Q: The target is a membrane protein from Syntrophoarchaeum: MNGIEMSFDLLKTVAAFALFVYTIRMAGSVRRGTTAWVFFAMMGAFFVFARIYDWIGLIAPIVAGTVPAWEMMFTLSEELSNLFAIFCGMMGVKELYDVMVR

The starting design is a 72-residue minibinder: DIIDVAADIADIVIDALLKVIDDAIDNEDDEDDKKFLRFLKSFLKGFKKKVKKFLKKAKKELKEVKEEEEEE

How does it sit on the target?

A: Its two helices lie against a largely hydrophobic, helical surface. The first runs from the target's Ile59 past Phe49 and Phe20 to Val38, and the second returns past Phe39 and Phe46 toward Phe74 and Trp70. All structures and outcomes here are computed, not measured.

Q: Evaluate L17H with F54V: better binder, worse binder, or equivalent?

A: A worse binder, by prediction. The binder's Leu17 rests on the target's Phe20, Ala41 and Met42, and its Phe54 on Met73 and Phe74. With polar histidine and smaller valine, no reliable pose emerges. Either could spoil the hydrophobic packing.

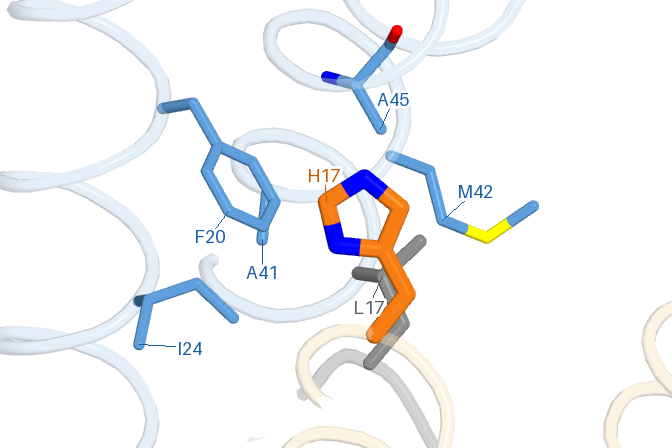
L17H, overlaid on the earlier pose near target Phe20, Ala41 and Met42, with the old side chain gray, the new one orange and target residues blue. Only one of the repeated predictions is pictured each time, with dashes for its possible hydrogen bonds; a bond that most other predictions lack is treated as absent in the text.

Q: Would a candidate with A6K and L17A lose grip on the target?

A: Yes, its predicted grip loosens, and its placement becomes uncertain. Lysine brings a charge where the binder's Ala6 grazes the target's Ile52 and Ile56, while alanine removes most of the Leu17 side chain. Either could be responsible.

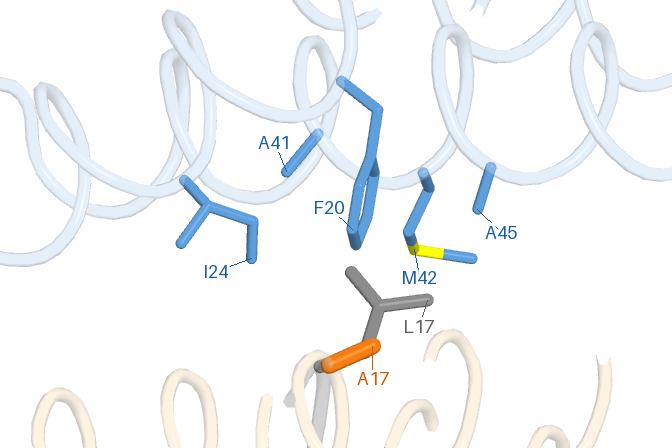
L17A, overlaid on the earlier pose near target Phe20, Ala41 and Met42.

Q: Tell me whether E28D gains or loses affinity.

A: Neither; predicted affinity is about the same. The binder's loop residue Glu28 only brushes the target's Thr35, and the shorter aspartate finds no lasting partner. The starting design remains the best design so far.

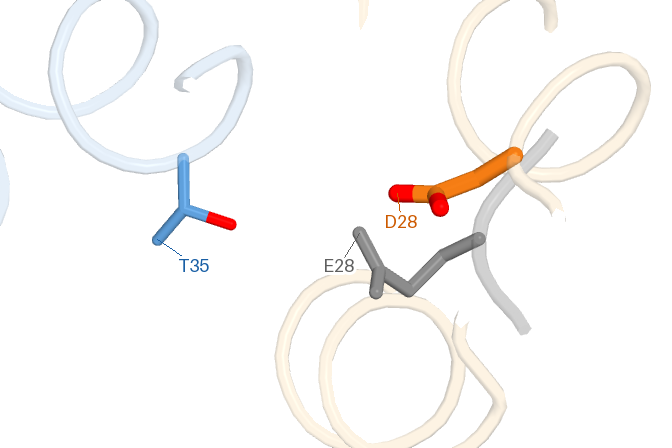
E28D beside target Thr35.

Q: Would L17A with F47S be worth keeping for binding purposes?

A: No, predicted binding declines. Besides trimming the binder's Leu17, this removes the Phe47 ring that lies against the target's Phe46 and Phe49. The model cannot settle on a pose, plausibly because both helices give up hydrophobic bulk.

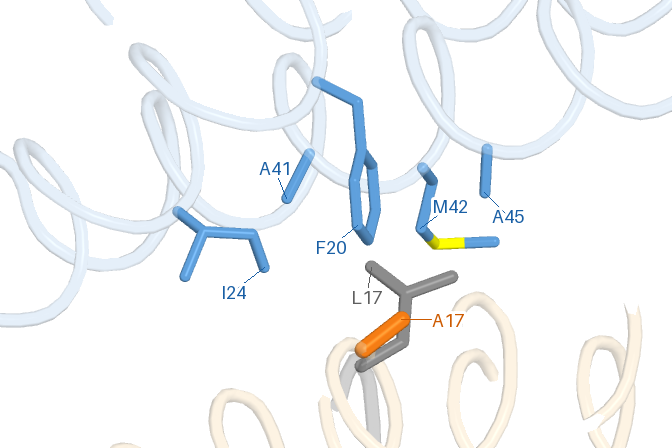
L17A near target Phe20, Ala41 and Met42.

Q: Consider A16Q. Does it raise, lower, or preserve binding?

A: It preserves predicted binding and is not carried forward. Alanine and glutamine both touch the target's Phe20, suggesting that this position has room for a longer, polar side chain.

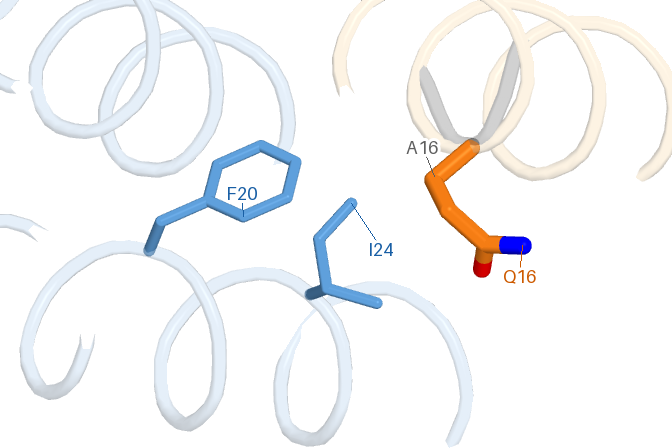
A16Q beside target Phe20 and Ile24.

Q: If the binder carried V13A, would binding get stronger?

A: No, it is expected to weaken. The binder's Val13 nestles among the target's Phe20, Ala45 and Phe49, and with alanine there is no dependable pose. This lone mutation suggests that valine's branches fill a space that matters.

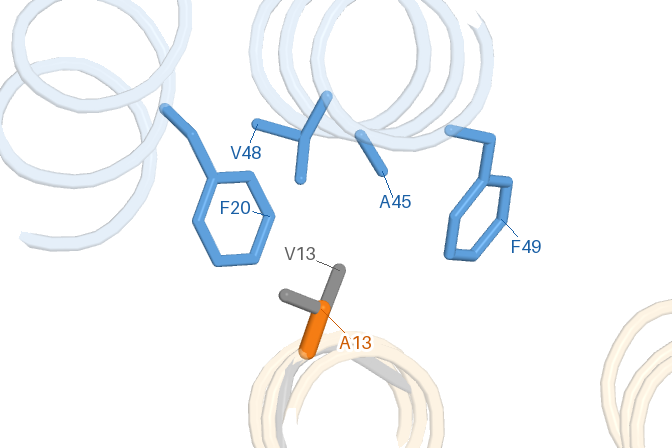
V13A among target Phe20, Ala45, Val48 and Phe49.

Q: Evaluate I2F with F47Y: better, worse, or equivalent?

A: Far better in the prediction, and this becomes the best design so far. The binder's Phe2 keeps isoleucine's contacts with the target's Ile56 and Ile59. Its Tyr47 still lies against the target's Phe46 and Phe49, and the added hydroxyl hydrogen-bonds to Tyr53. Packing also spreads to the target's Ile24 and Phe84. Adding a polar bond while keeping the ring seems helpful, though neither mutation can take sole credit.

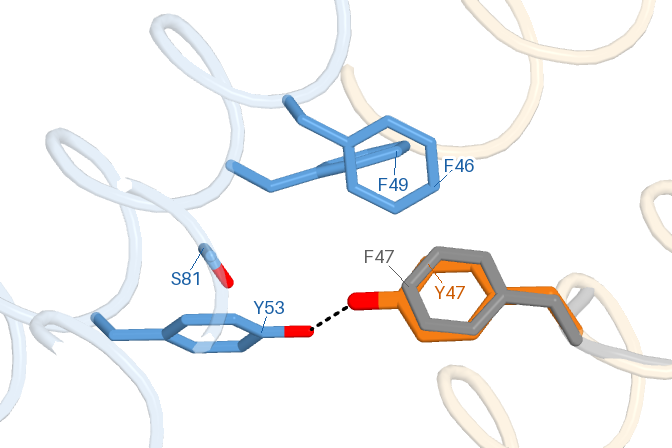
F47Y with target Phe46, Phe49, Tyr53 and Ser81.

Q: Would a candidate with I21W and L55T lose grip?

A: Yes, its modelled grip loosens greatly, leaving no trustworthy pose. The binder's Ile21 sits against the target's Val38, where tryptophan may be too bulky. Its Leu55 skims the target's Ile56 and Phe74, and threonine is more polar and less suited to a helix. The two effects cannot be separated.

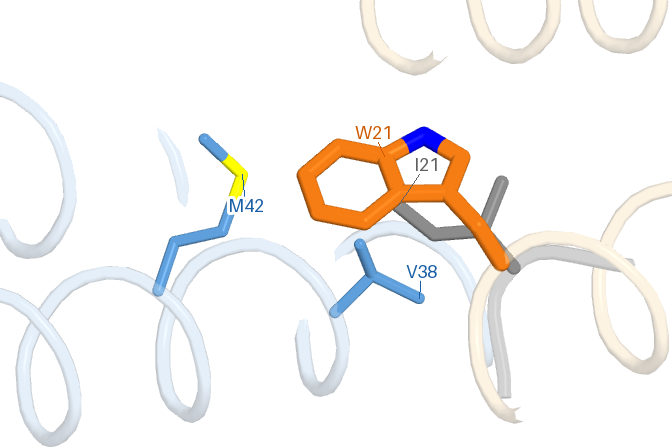
I21W, overlaid on the earlier pose near target Val38 and Met42.

Q: Tell me whether Y47F with V51M gains or loses affinity.

A: It loses predicted affinity. The binder's ring at 47 keeps its packing but forfeits the hydrogen bond to the target's Tyr53. Met51 reaches the target's Phe49, Ile52 and Tyr53, where valine hardly makes contact, yet some packing elsewhere disappears. This fits a useful role for the hydroxyl, although methionine could also be unsettling the fit.

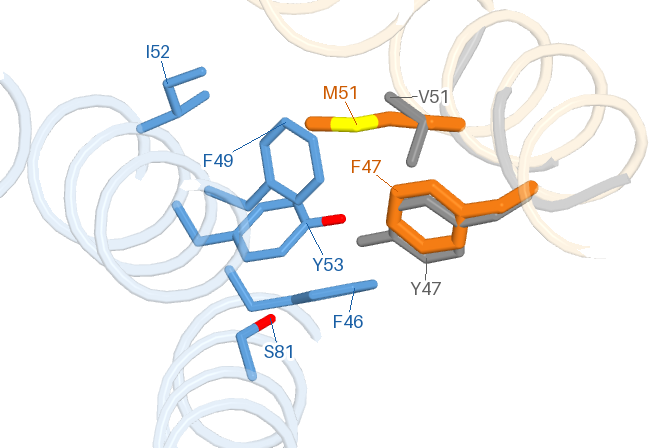
Y47F and V51M near target Phe46, Phe49, Ile52 and Tyr53.

Q: Would A10S with F54L be worth keeping?

A: Not especially; predicted binding barely changes. The binder's Ser10 touches the target's Phe49 as alanine does, and its Leu54 holds Phe74 while letting go of Met73. An aromatic ring seems optional at 54.

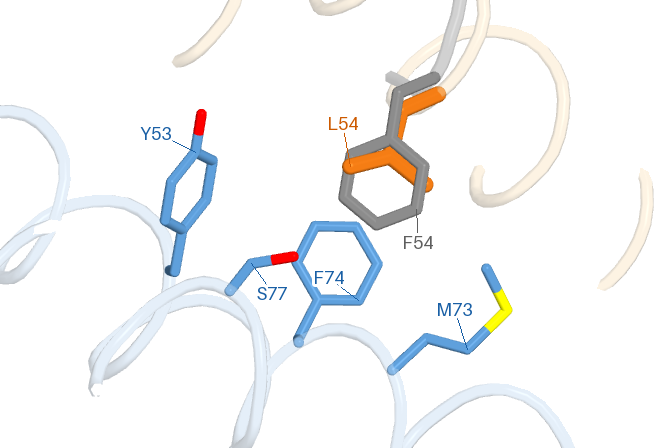
F54L near target Tyr53, Met73 and Phe74.

Q: Consider L44I with E69N. Do they raise, lower, or preserve binding?

A: They raise predicted binding, and both join the best design so far. The binder's Ile44 meets the target's Phe46 just as leucine does. Glu69 merely leans on the target's Ala64, whereas Asn69 hydrogen-bonds to its backbone. The first helix gains packing near the target's Ile56 and Val63 and sheds some around Phe20. The new bond is a plausible contributor, but is not isolated.

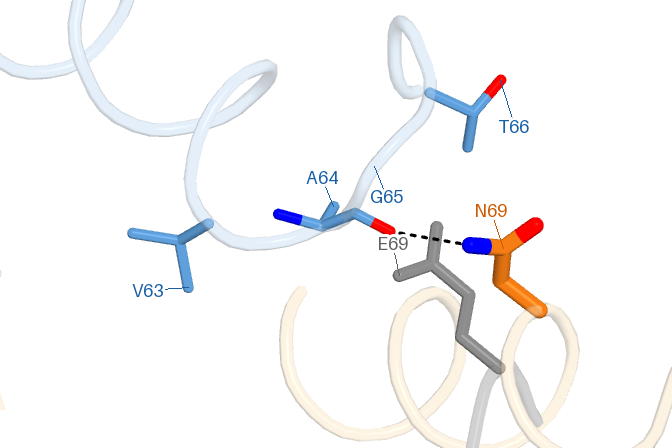
E69N beside target Val63, Ala64, Gly65 and Thr66.

Q: If the binder carried L62Q, would binding get stronger?

A: No, it is predicted to weaken sharply. The binder's Leu62 packs against the target's Ala60 and Trp70, while glutamine only grazes Val63. The binder's Asn69 also loses its backbone bond, and its Phe2 slips from the target's Ala60 and Val63 toward Trp55. Leucine apparently steadies this whole end of the interface.

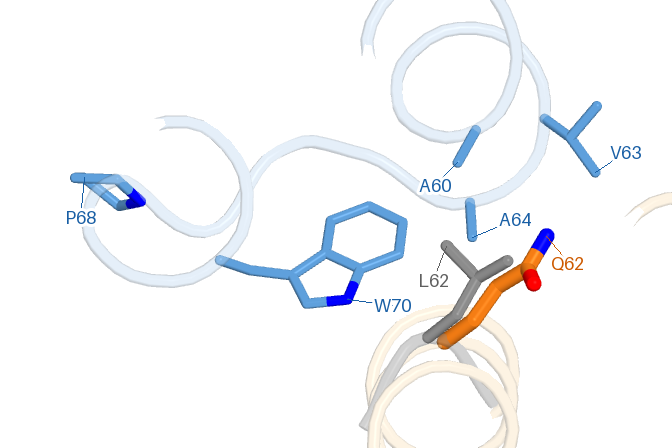
L62Q among target Ala60, Val63, Ala64 and Trp70.

Q: Evaluate D1S: better, worse, or equivalent?

A: Better, by prediction, so it enters the best design so far. Neither residue at the binder's tip has a stable contact with the target. The binder's Leu55 now packs against the target's Phe74, but the contacts do not explain how removing the terminal acid helps.

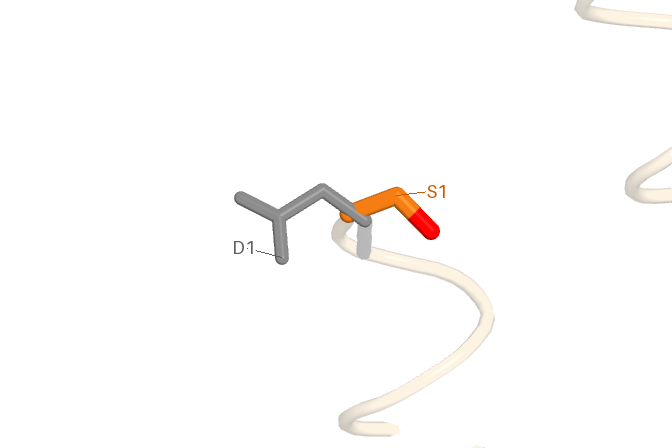
D1S, with no target residue close enough to be drawn.

Q: Would a candidate with A24I and F36D lose grip?

A: No, its predicted grip stays about the same, and it is not kept. The binder's Ile24 packs against the target's Ala27 and Thr34, improving on alanine's glancing contact. Asp36 abandons phenylalanine's hold on the target's Thr35 and Phe39. Elsewhere the first helix gains packing and the second loses some, so the changes may cancel.

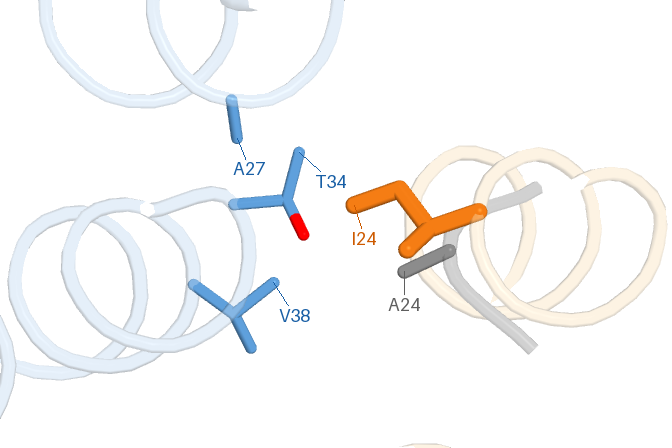
A24I near target Ala27, Thr34 and Val38.

Q: Tell me whether F36L with V51N gains or loses affinity.

A: It gains predicted affinity and becomes the best design so far. The binder's Leu36 keeps the target's Phe39 but releases Thr35, which the binder's Leu37 now covers along with Val38. Asn51 replaces valine's packing with a hydrogen bond to the target's Tyr53. Either mutation could drive the gain, which comes even though the binder's Asp33 now sits near the target's like-charged Glu95.

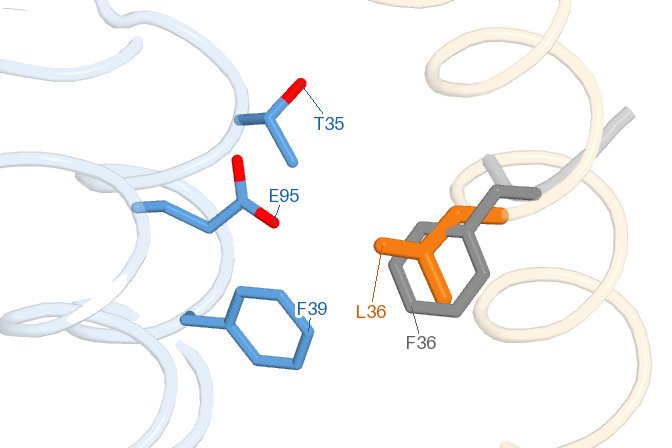
F36L near target Thr35, Phe39 and Glu95.

Q: Would Y47D with L62A be worth keeping?

A: No, predicted binding declines steeply. The binder's Asp47 scarcely reaches the target's Phe46, losing both tyrosine's packing on Phe49 and its bond to Tyr53. Its Ala62 touches the target's Trp70 instead of leucine's partners, Ala60 and Ala64. The binder's Phe2 shifts as it does with L62Q, so both mutations probably cost something.

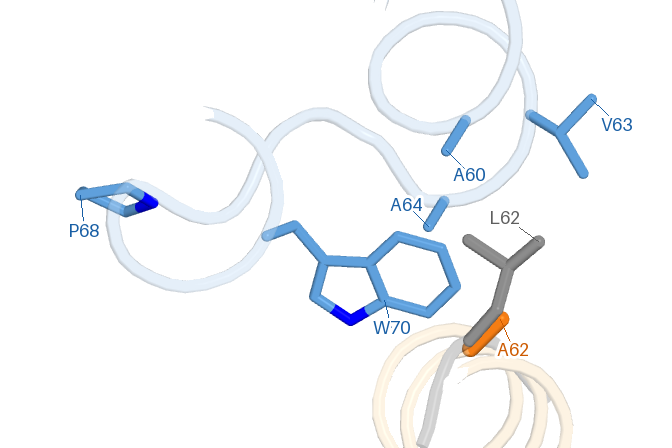
L62A among target Ala60, Val63, Ala64 and Trp70.

Q: Consider L17P. Does it raise, lower, or preserve binding?

A: It lowers predicted binding greatly. The binder's Leu17 lies against the target's Ala41 and Met42, while proline meets Phe20 and Ile24 instead, and the binder's Ile9, Ala16 and Ile44 lose contacts. Proline lacks the backbone hydrogen a helix needs, so distortion probably compounds the loss of leucine.

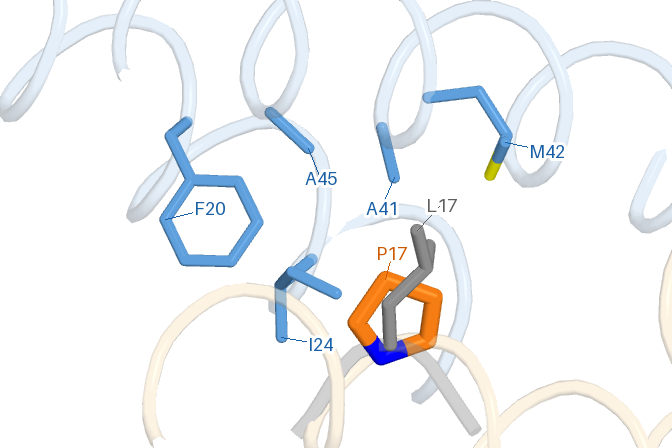
L17P near target Phe20, Ile24, Ala41 and Met42.

Q: Which design comes out best overall?

A: The one combining D1S, I2F, F36L, L44I, F47Y, V51N and E69N. It is predicted to bind far better than the start, with a confidently modelled interface.

Its sequence is: SFIDVAADIADIVIDALLKVIDDAIDNEDDEDDKKLLRFLKSFIKGYKKKNKKFLKKAKKELKEVKEENEEE

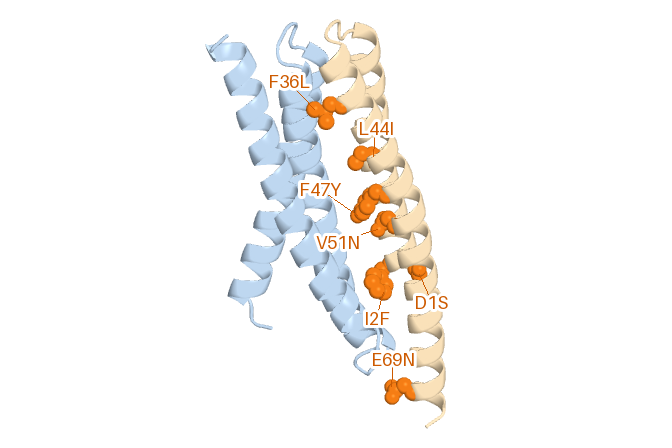
The whole final complex, with the target pale blue, the binder pale orange and side chains that differ from the start as orange spheres.

Q: What does this target want from a binder?

A: The predictions favor a long hydrophobic face with a few well-placed hydrogen bonds. On the binder's first helix, they favor valine at 13 among the target's Phe20, Ala45 and Phe49, and leucine at 17 against Ala41 and Met42. On the second, leucine at 62 appears to anchor the end near the target's Ala60.

They also favor tyrosine at the binder's 47, packing against the target's Phe46 and Phe49 while bonding to Tyr53. Asparagines at 51 and 69 bond to the target's Tyr53 and the Ala64 backbone, and phenylalanine at 2 covers its Ile56 to Val63 stretch. Each of these four arrives with a second mutation, so its individual value is less certain. Serine is preferred to aspartate at 1, while binder positions 10, 16, 28 and 54 tolerate some change.

The predictions argue against shrinking the binder's Val13, making Leu62 polar or placing proline at 17. With less certainty, they also disfavor small or polar residues at 17 and 47, and tryptophan at 21.